The target is a DUF4426 domain-containing protein from Pelomicrobium.

Target sequence: MSIYRVLFAFATLLLPFGAAAELSKKFGNYEIHYNALATEDLAPDVAKAYGISRSRNAGMLTVAVLKRNADGTLQPVAAEVKATAVTLTARLTTLELKEVRESGAIYYIGEYRLSRPETLRFTLQIQPQGEPRSFNIQFQRSFD

Starting minibinder sequence: MDPFELAEEVLAELADEVPDDIKPSELAQALIERLIERDSEGRSKRAFMIVSLFYQNPIKEILREKRRRSQ

Here is the predicted structure of the unmutated complex.
Amino acid sequence: MSIYRVLFAFATLLLPFGAAAELSKKFGNYEIHYNALATEDLAPDVAKAYGISRSRNAGMLTVAVLKRNADGTLQPVAAEVKATAVTLTARLTTLELKEVRESGAIYYIGEYRLSRPETLRFTLQIQPQGEPRSFNIQFQRSFD
Amino acid sequence: MDPFELAEEVLAELADEVPDDIKPSELAQALIERLIERDSEGRSKRAFMIVSLFYQNPIKEILREKRRRSQ
Repeated sequence: MSIYRVLFAFATLLLPFGAAAELSKKFGNYEIHYNALATEDLAPDVAKAYGISRSRNAGMLTVAVLKRNADGTLQPVAAEVKATAVTLTARLTTLELKEVRESGAIYYIGEYRLSRPETLRFTLQIQPQGEPRSFNIQFQRSFD
Repeated sequence: MDPFELAEEVLAELADEVPDDIKPSELAQALIERLIERDSEGRSKRAFMIVSLFYQNPIKEILREKRRRSQ
């Protein structure tokens, strides 16, 4: 009954409508990790490494796409990643994502503006290289 | 084990071990340190980047929930 233990522990962490549990989504053998943060929260060294100004009024979306191989290992893969951010008042922004490769990892990074307080709804469309289907992820982040 | 899977596992462990008043930056540092200890290739920069880029909001949410439950 190992599935019960995993699901039970995971469900315990999801009490507030799964806010903390949406660190990644799985689509078949693909696993997609994502995050949206204010750039003031980046460590100074990280912000400098990516040429990003730390600010309360700027944000950064990060995406990593992994594929599980037949041997069970996860491997970073390149993908076409498209992202939009919409305010609750329906103001839409299309993010320009930059591919970054480092230490065997592949990340997609995009910047957006913040007008605090605001909640942004992100829509991600991800097509891994060699995969004919595109995967969709929607999530929200509030910035006070 | 994949670094993201390991990060999930370690964060769950730390959330049970750390004081209720730990700062988000302190939990992030603890996660980085434990990931480095368990990384078979010793890739300290990879652990730092994964936590910095992907785990800041999850850490804040976990601490917010932990404090709410302790009140």

All structures and effects on binding described here are computed by a model rather than measured.

The first mutant carries Q56I in the binder's third helix, where the glutamine rests against target D41 and hydrogen-bonds to its backbone. It is predicted to bind about as tightly as the starting design, which remains the running best. Isoleucine cannot make that hydrogen bond and only grazes D41, so the bond appears to contribute little.

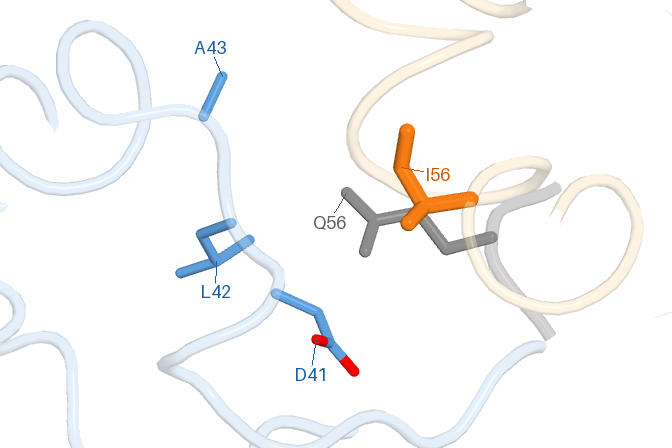
Q56I beside target D41, L42 and A43, with the old side chain in gray, the new one in orange and target residues in blue. The close-ups each come from a single predicted structure, whose polar contacts are dashed; some don't hold up in repeat predictions, and the text doesn't count them.

K45Y, also in the third helix, replaces a lysine that forms a salt bridge with target E102. The mutant underperforms in silico and is dropped. The model cannot place it reliably on the target, so its contacts are unknown, though losing the charge pair is a plausible cause.

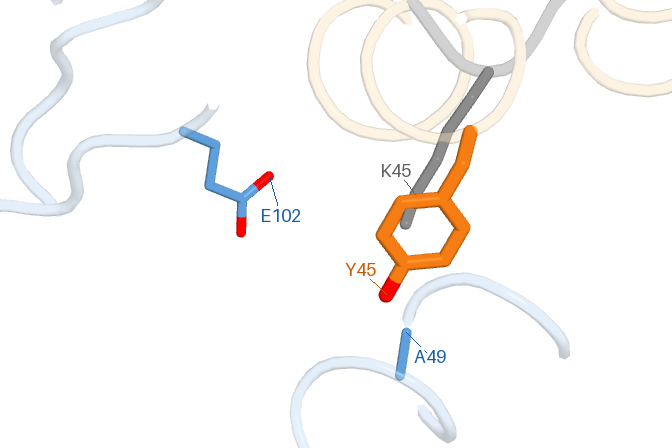
K45Y with target A49 and E102.

N57P swaps out a third-helix asparagine that hydrogen-bonds to target N35 and the backbone of A36 while leaning on R141. Predicted binding is weaker, and the asparagine stays. No dependable pose emerges, but proline lacks the side-chain amide for those bonds and tends to distort helices, and either could account for the loss.

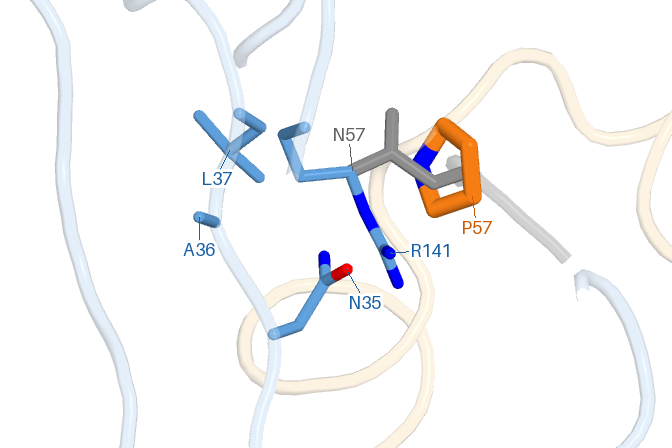
N57P near target N35, A36, L37 and R141.

F54Y adds a hydroxyl to a third-helix ring nestled among target H33, Y34, T62, V63, A64 and Y107. This mutant is predicted to bind far more weakly and is set aside. Its placement is uncertain. The likely explanation is a snug pocket that has no room for the hydroxyl, or no partner to repay the cost of burying it.

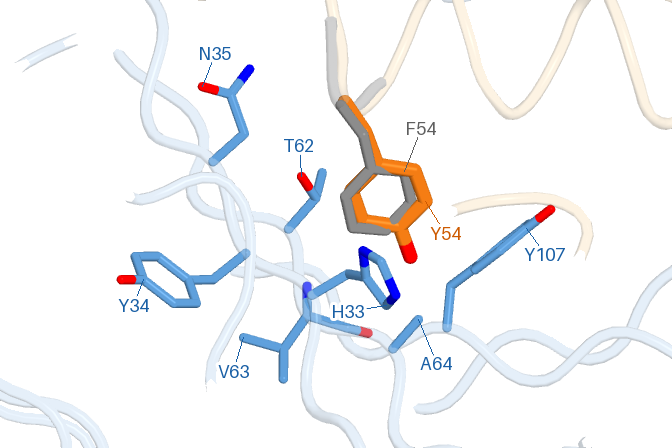
F54Y among target H33, Y34, T62, V63, A64 and Y107.

In the binder's first helix, F4W enlarges a ring that lies against target H33, A64 and L66. The mutant matches the running best in silico and is not adopted. Tryptophan covers the same residues, suggesting that this patch accepts a larger aromatic group without rewarding it.

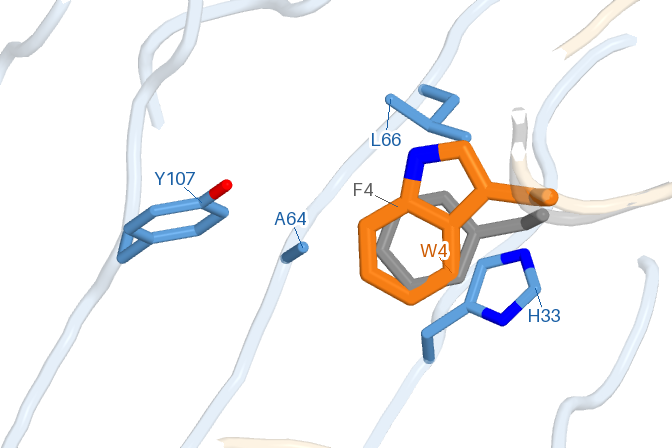
F4W with target H33, A64, L66 and Y107.

E8Q removes the charge from a first-helix glutamate that only brushes target L23. Predicted binding is essentially unchanged, and the glutamate stays. The glutamine has no lasting contact with the target, which fits a peripheral position where charge matters little.

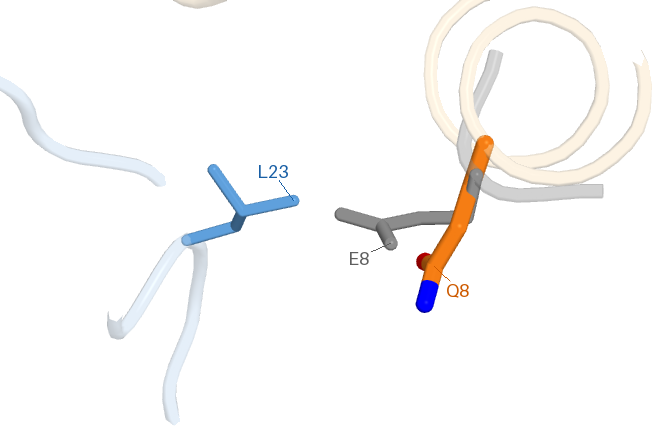
E8Q near target L23.

Q56M puts a flexible, nonpolar side chain in place of the glutamine bonded to the backbone of target D41. It performs on a par with the running best in silico and is not kept. Methionine hardly reaches D41, while binder N57 picks up contact with target L37. Again the hydrogen bond looks dispensable.

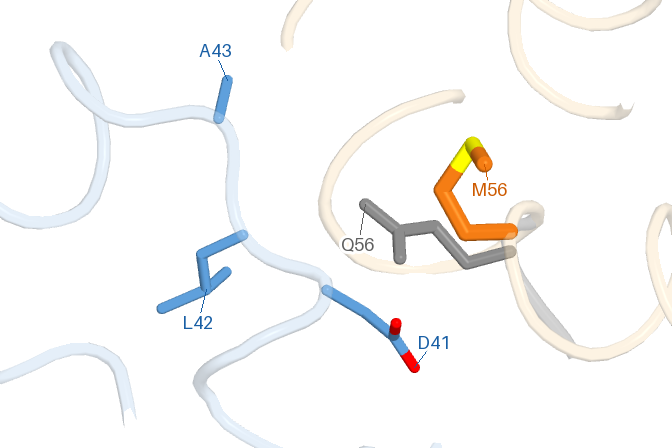
Q56M beside target D41, L42 and A43.

R43N shortens a residue in the loop before the binder's third helix, where arginine hydrogen-bonds to the backbone of target S103. The mutant is predicted to bind about equally well, leaving the running best as it is. Asparagine only skims S103, so this bond probably carries little weight either.

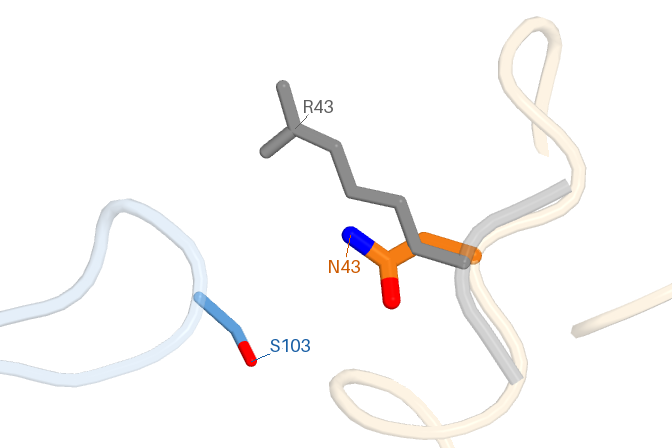
R43N with target S103.

L53V alters a third-helix leucine that sits against target Y50, T62 and Y107, with its backbone hydrogen-bonded to target N35 and T62. The swap underperforms in silico and is discarded. Valine touches target M60 and T62 and keeps the N35 bond, but gives up Y50, Y107 and the bond to T62. The salt bridge from binder K60 to target D41 also disappears. The shorter, beta-branched side chain probably fills the site less well and unsettles the neighboring helix contacts.

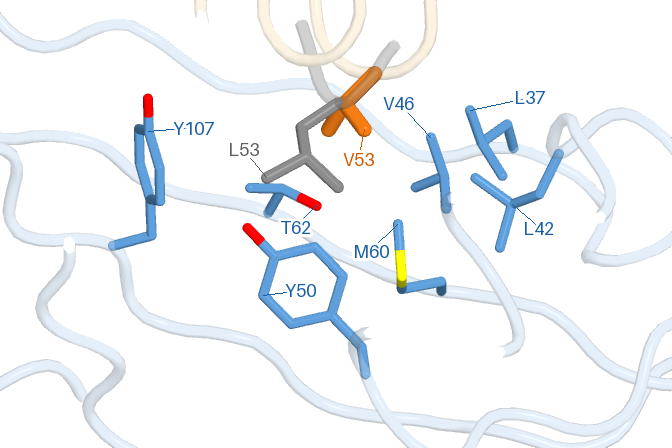
L53V among target L37, Y50, M60, T62 and Y107.

A47E introduces a longer, acidic side chain at a third-helix alanine that has no consistent contact with the target. The mutant is predicted to bind far more tightly and becomes the running best. The glutamate lies against target A105 and Y107 and hydrogen-bonds to Y107. The binder also shifts, so that its second helix engages: P24 meets target D41, S25 hydrogen-bonds to target R54, and A28 meets target A43. Its first helix gives up contact with target L74 and a salt bridge to R68. The gain probably reflects both the new polar anchor and the reseating that accompanies it.

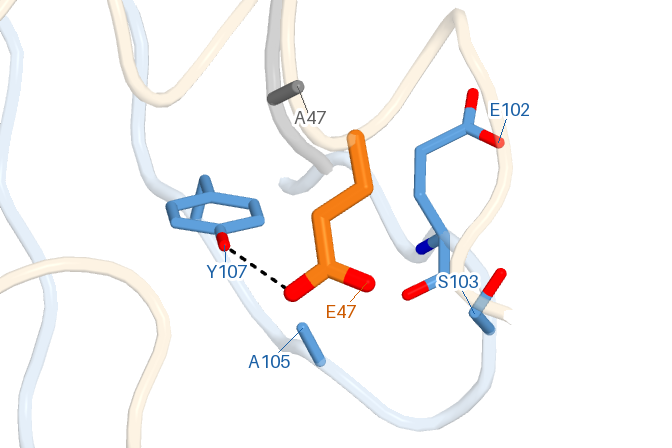
A47E with target E102, S103, A105 and Y107.

With A47E now carried forward, E8T replaces the first-helix glutamate that lightly touches target L23. The result in silico is a tie, and the swap is not retained. Threonine makes only glancing contact with target F17, consistent with binder position 8 contributing little.

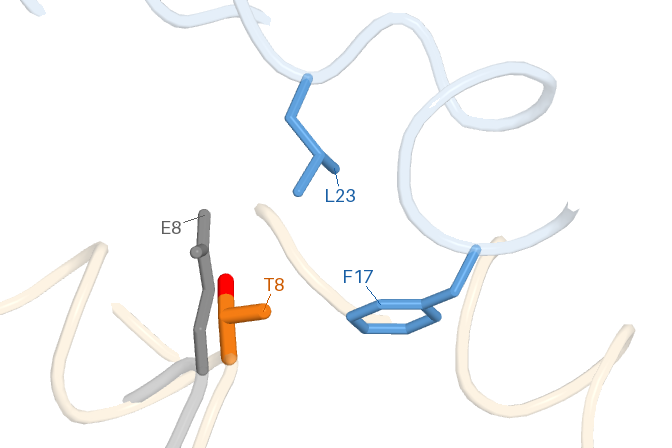
E8T near target F17 and L23.

P24R places a long, positive side chain in the binder's second helix, where proline rests on target D41. It underperforms by a wide margin in silico, so proline stays. The pose changes, with arginine lying against target E22, while binder S44 loses its hydrogen bonds to target S103 and binder E47 its packing against target Y107. The compact proline may be needed to shape the start of this helix and seat it on the target.

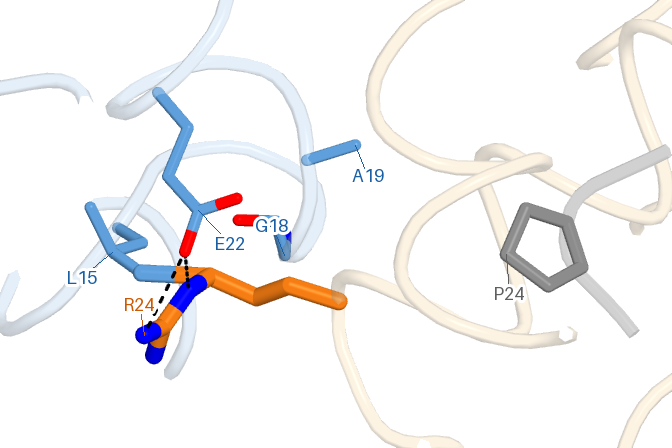
P24R with target L15, G18, A19 and E22.

Q56I is tried on the A47E background, where the glutamine touches target L37 as well as D41 and still bonds to the D41 backbone. The mutant outperforms the running best in silico and takes its place. Isoleucine keeps contact with both target residues without the hydrogen bond, although binder R46 loses contact with target Y50 and binder N57 its bond to target R141. The same swap was neutral in the starting design. A likely difference is that the shifted pose brings target L37 within reach, giving a nonpolar side chain a suitable partner.

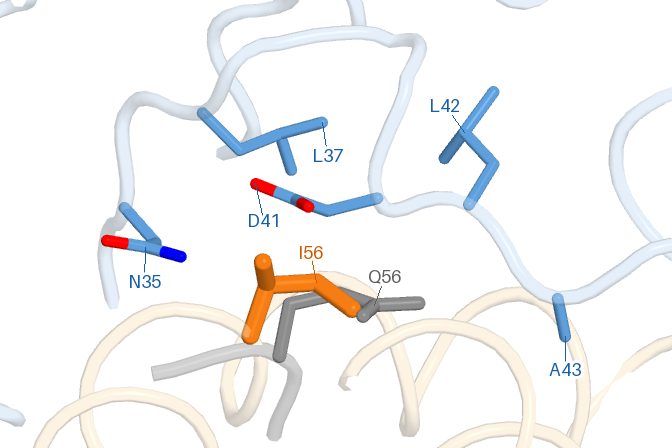
Q56I among target N35, L37, D41, L42 and A43.

On the design carrying A47E and Q56I, I32Y enlarges a second-helix residue that just reaches target A43 and V46. This mutant is predicted to bind more weakly and is dropped. Tyrosine merely grazes target D45, and binder K45 loses its packing and salt bridge with that aspartate. The bulky ring may disturb this pair, at a cost that new contacts from binder R46 to target A49 and Y50 do not repay.

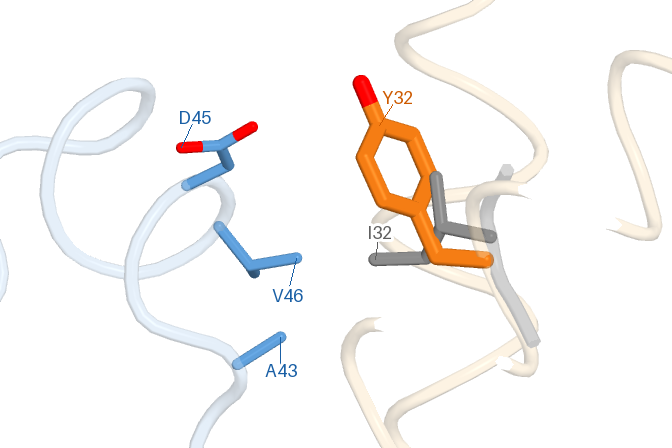
I32Y beside target A43, D45 and V46.

E13L turns a first-helix glutamate with no persistent target contact into a hydrophobic residue. Predicted binding is much weaker, and the swap is rejected. Leucine makes no steady contact either, yet the binder moves: its P3 and A7 meet the target's N-terminal stretch, and its F4 leaves target H33 and L66. The contacts at position 13 do not explain this result.

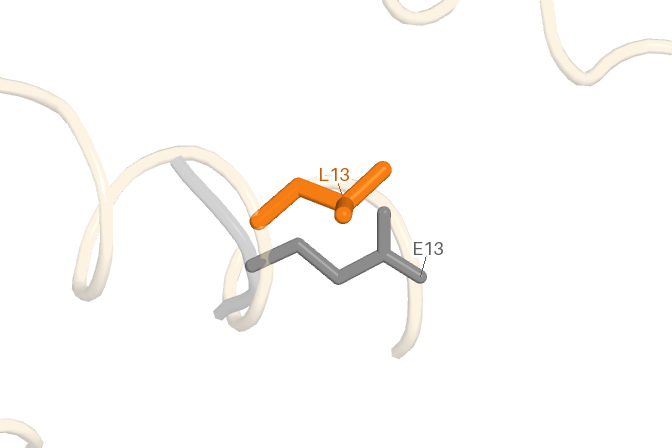
E13L, with no target residue close enough to be drawn.

D16A trims another acidic first-helix residue that has no regular partner on the target. The mutant is level with the running best in silico and is not carried forward. Alanine likewise makes no stable contact, and the rest of the interface is unchanged, so this charge seems unimportant.

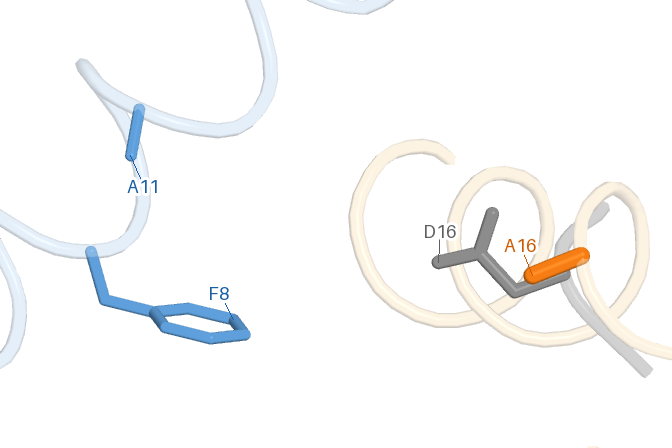
D16A with target F8 and A11.

F4D exchanges the first-helix ring lying on target H33, A64 and L66 for a small, charged side chain. It underperforms heavily in silico, and phenylalanine is retained. Aspartate finds no lasting partner, the pose shifts, and binder E47 loses both its hydrogen bond and its packing with target Y107. Together with the neutral F4W swap, this suggests that the patch needs a large hydrophobic group, which may also help hold the binder's orientation.

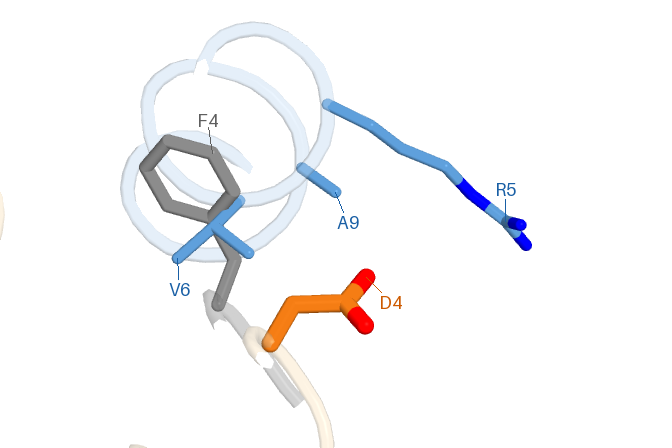
F4D with target R5, V6 and A9.

The best design overall carries A47E and Q56I. It is predicted to bind far more tightly than the starting design, and its interface is modelled with confidence.

Final sequence: MDPFELAEEVLAELADEVPDDIKPSELAQALIERLIERDSEGRSKREFMIVSLFYINPIKEILREKRRRSQ

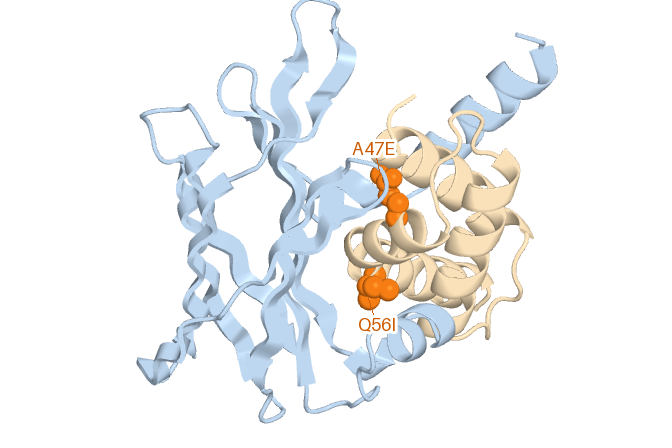
The whole final complex, with the target in pale blue, the binder in pale orange and the A47E and Q56I side chains as orange spheres.

The predictions favor a binder whose third helix carries most of the interface. They favor phenylalanine at 54 in the pocket lined by target H33, Y34, T62, V63, A64 and Y107, leucine at 53 against target L37 and T62, and asparagine at 57 bonded to target N35. Glutamate at 47, reaching target Y107, gives the largest predicted gain, and with it in place isoleucine at 56 is preferred against target L37 and D41. Lysine at 45 finds an acidic partner on the target, E102 in the starting pose and D45 in the final one. From the other helices, the model favors an aromatic residue at 4 over target H33, A64 and L66, and proline at 24 against target D41.

The predictions argue against a hydroxyl on binder ring 54, valine at 53, proline at 57, tyrosine at 32 or 45, arginine at 24 and aspartate at 4. Leucine at 13 is also disfavored, even though it lies outside the interface. The swaps tried at binder positions 8, 16 and 43 make little computed difference. A neutral swap at the interface can still be worth repeating once the pose has moved, as position 56 shows.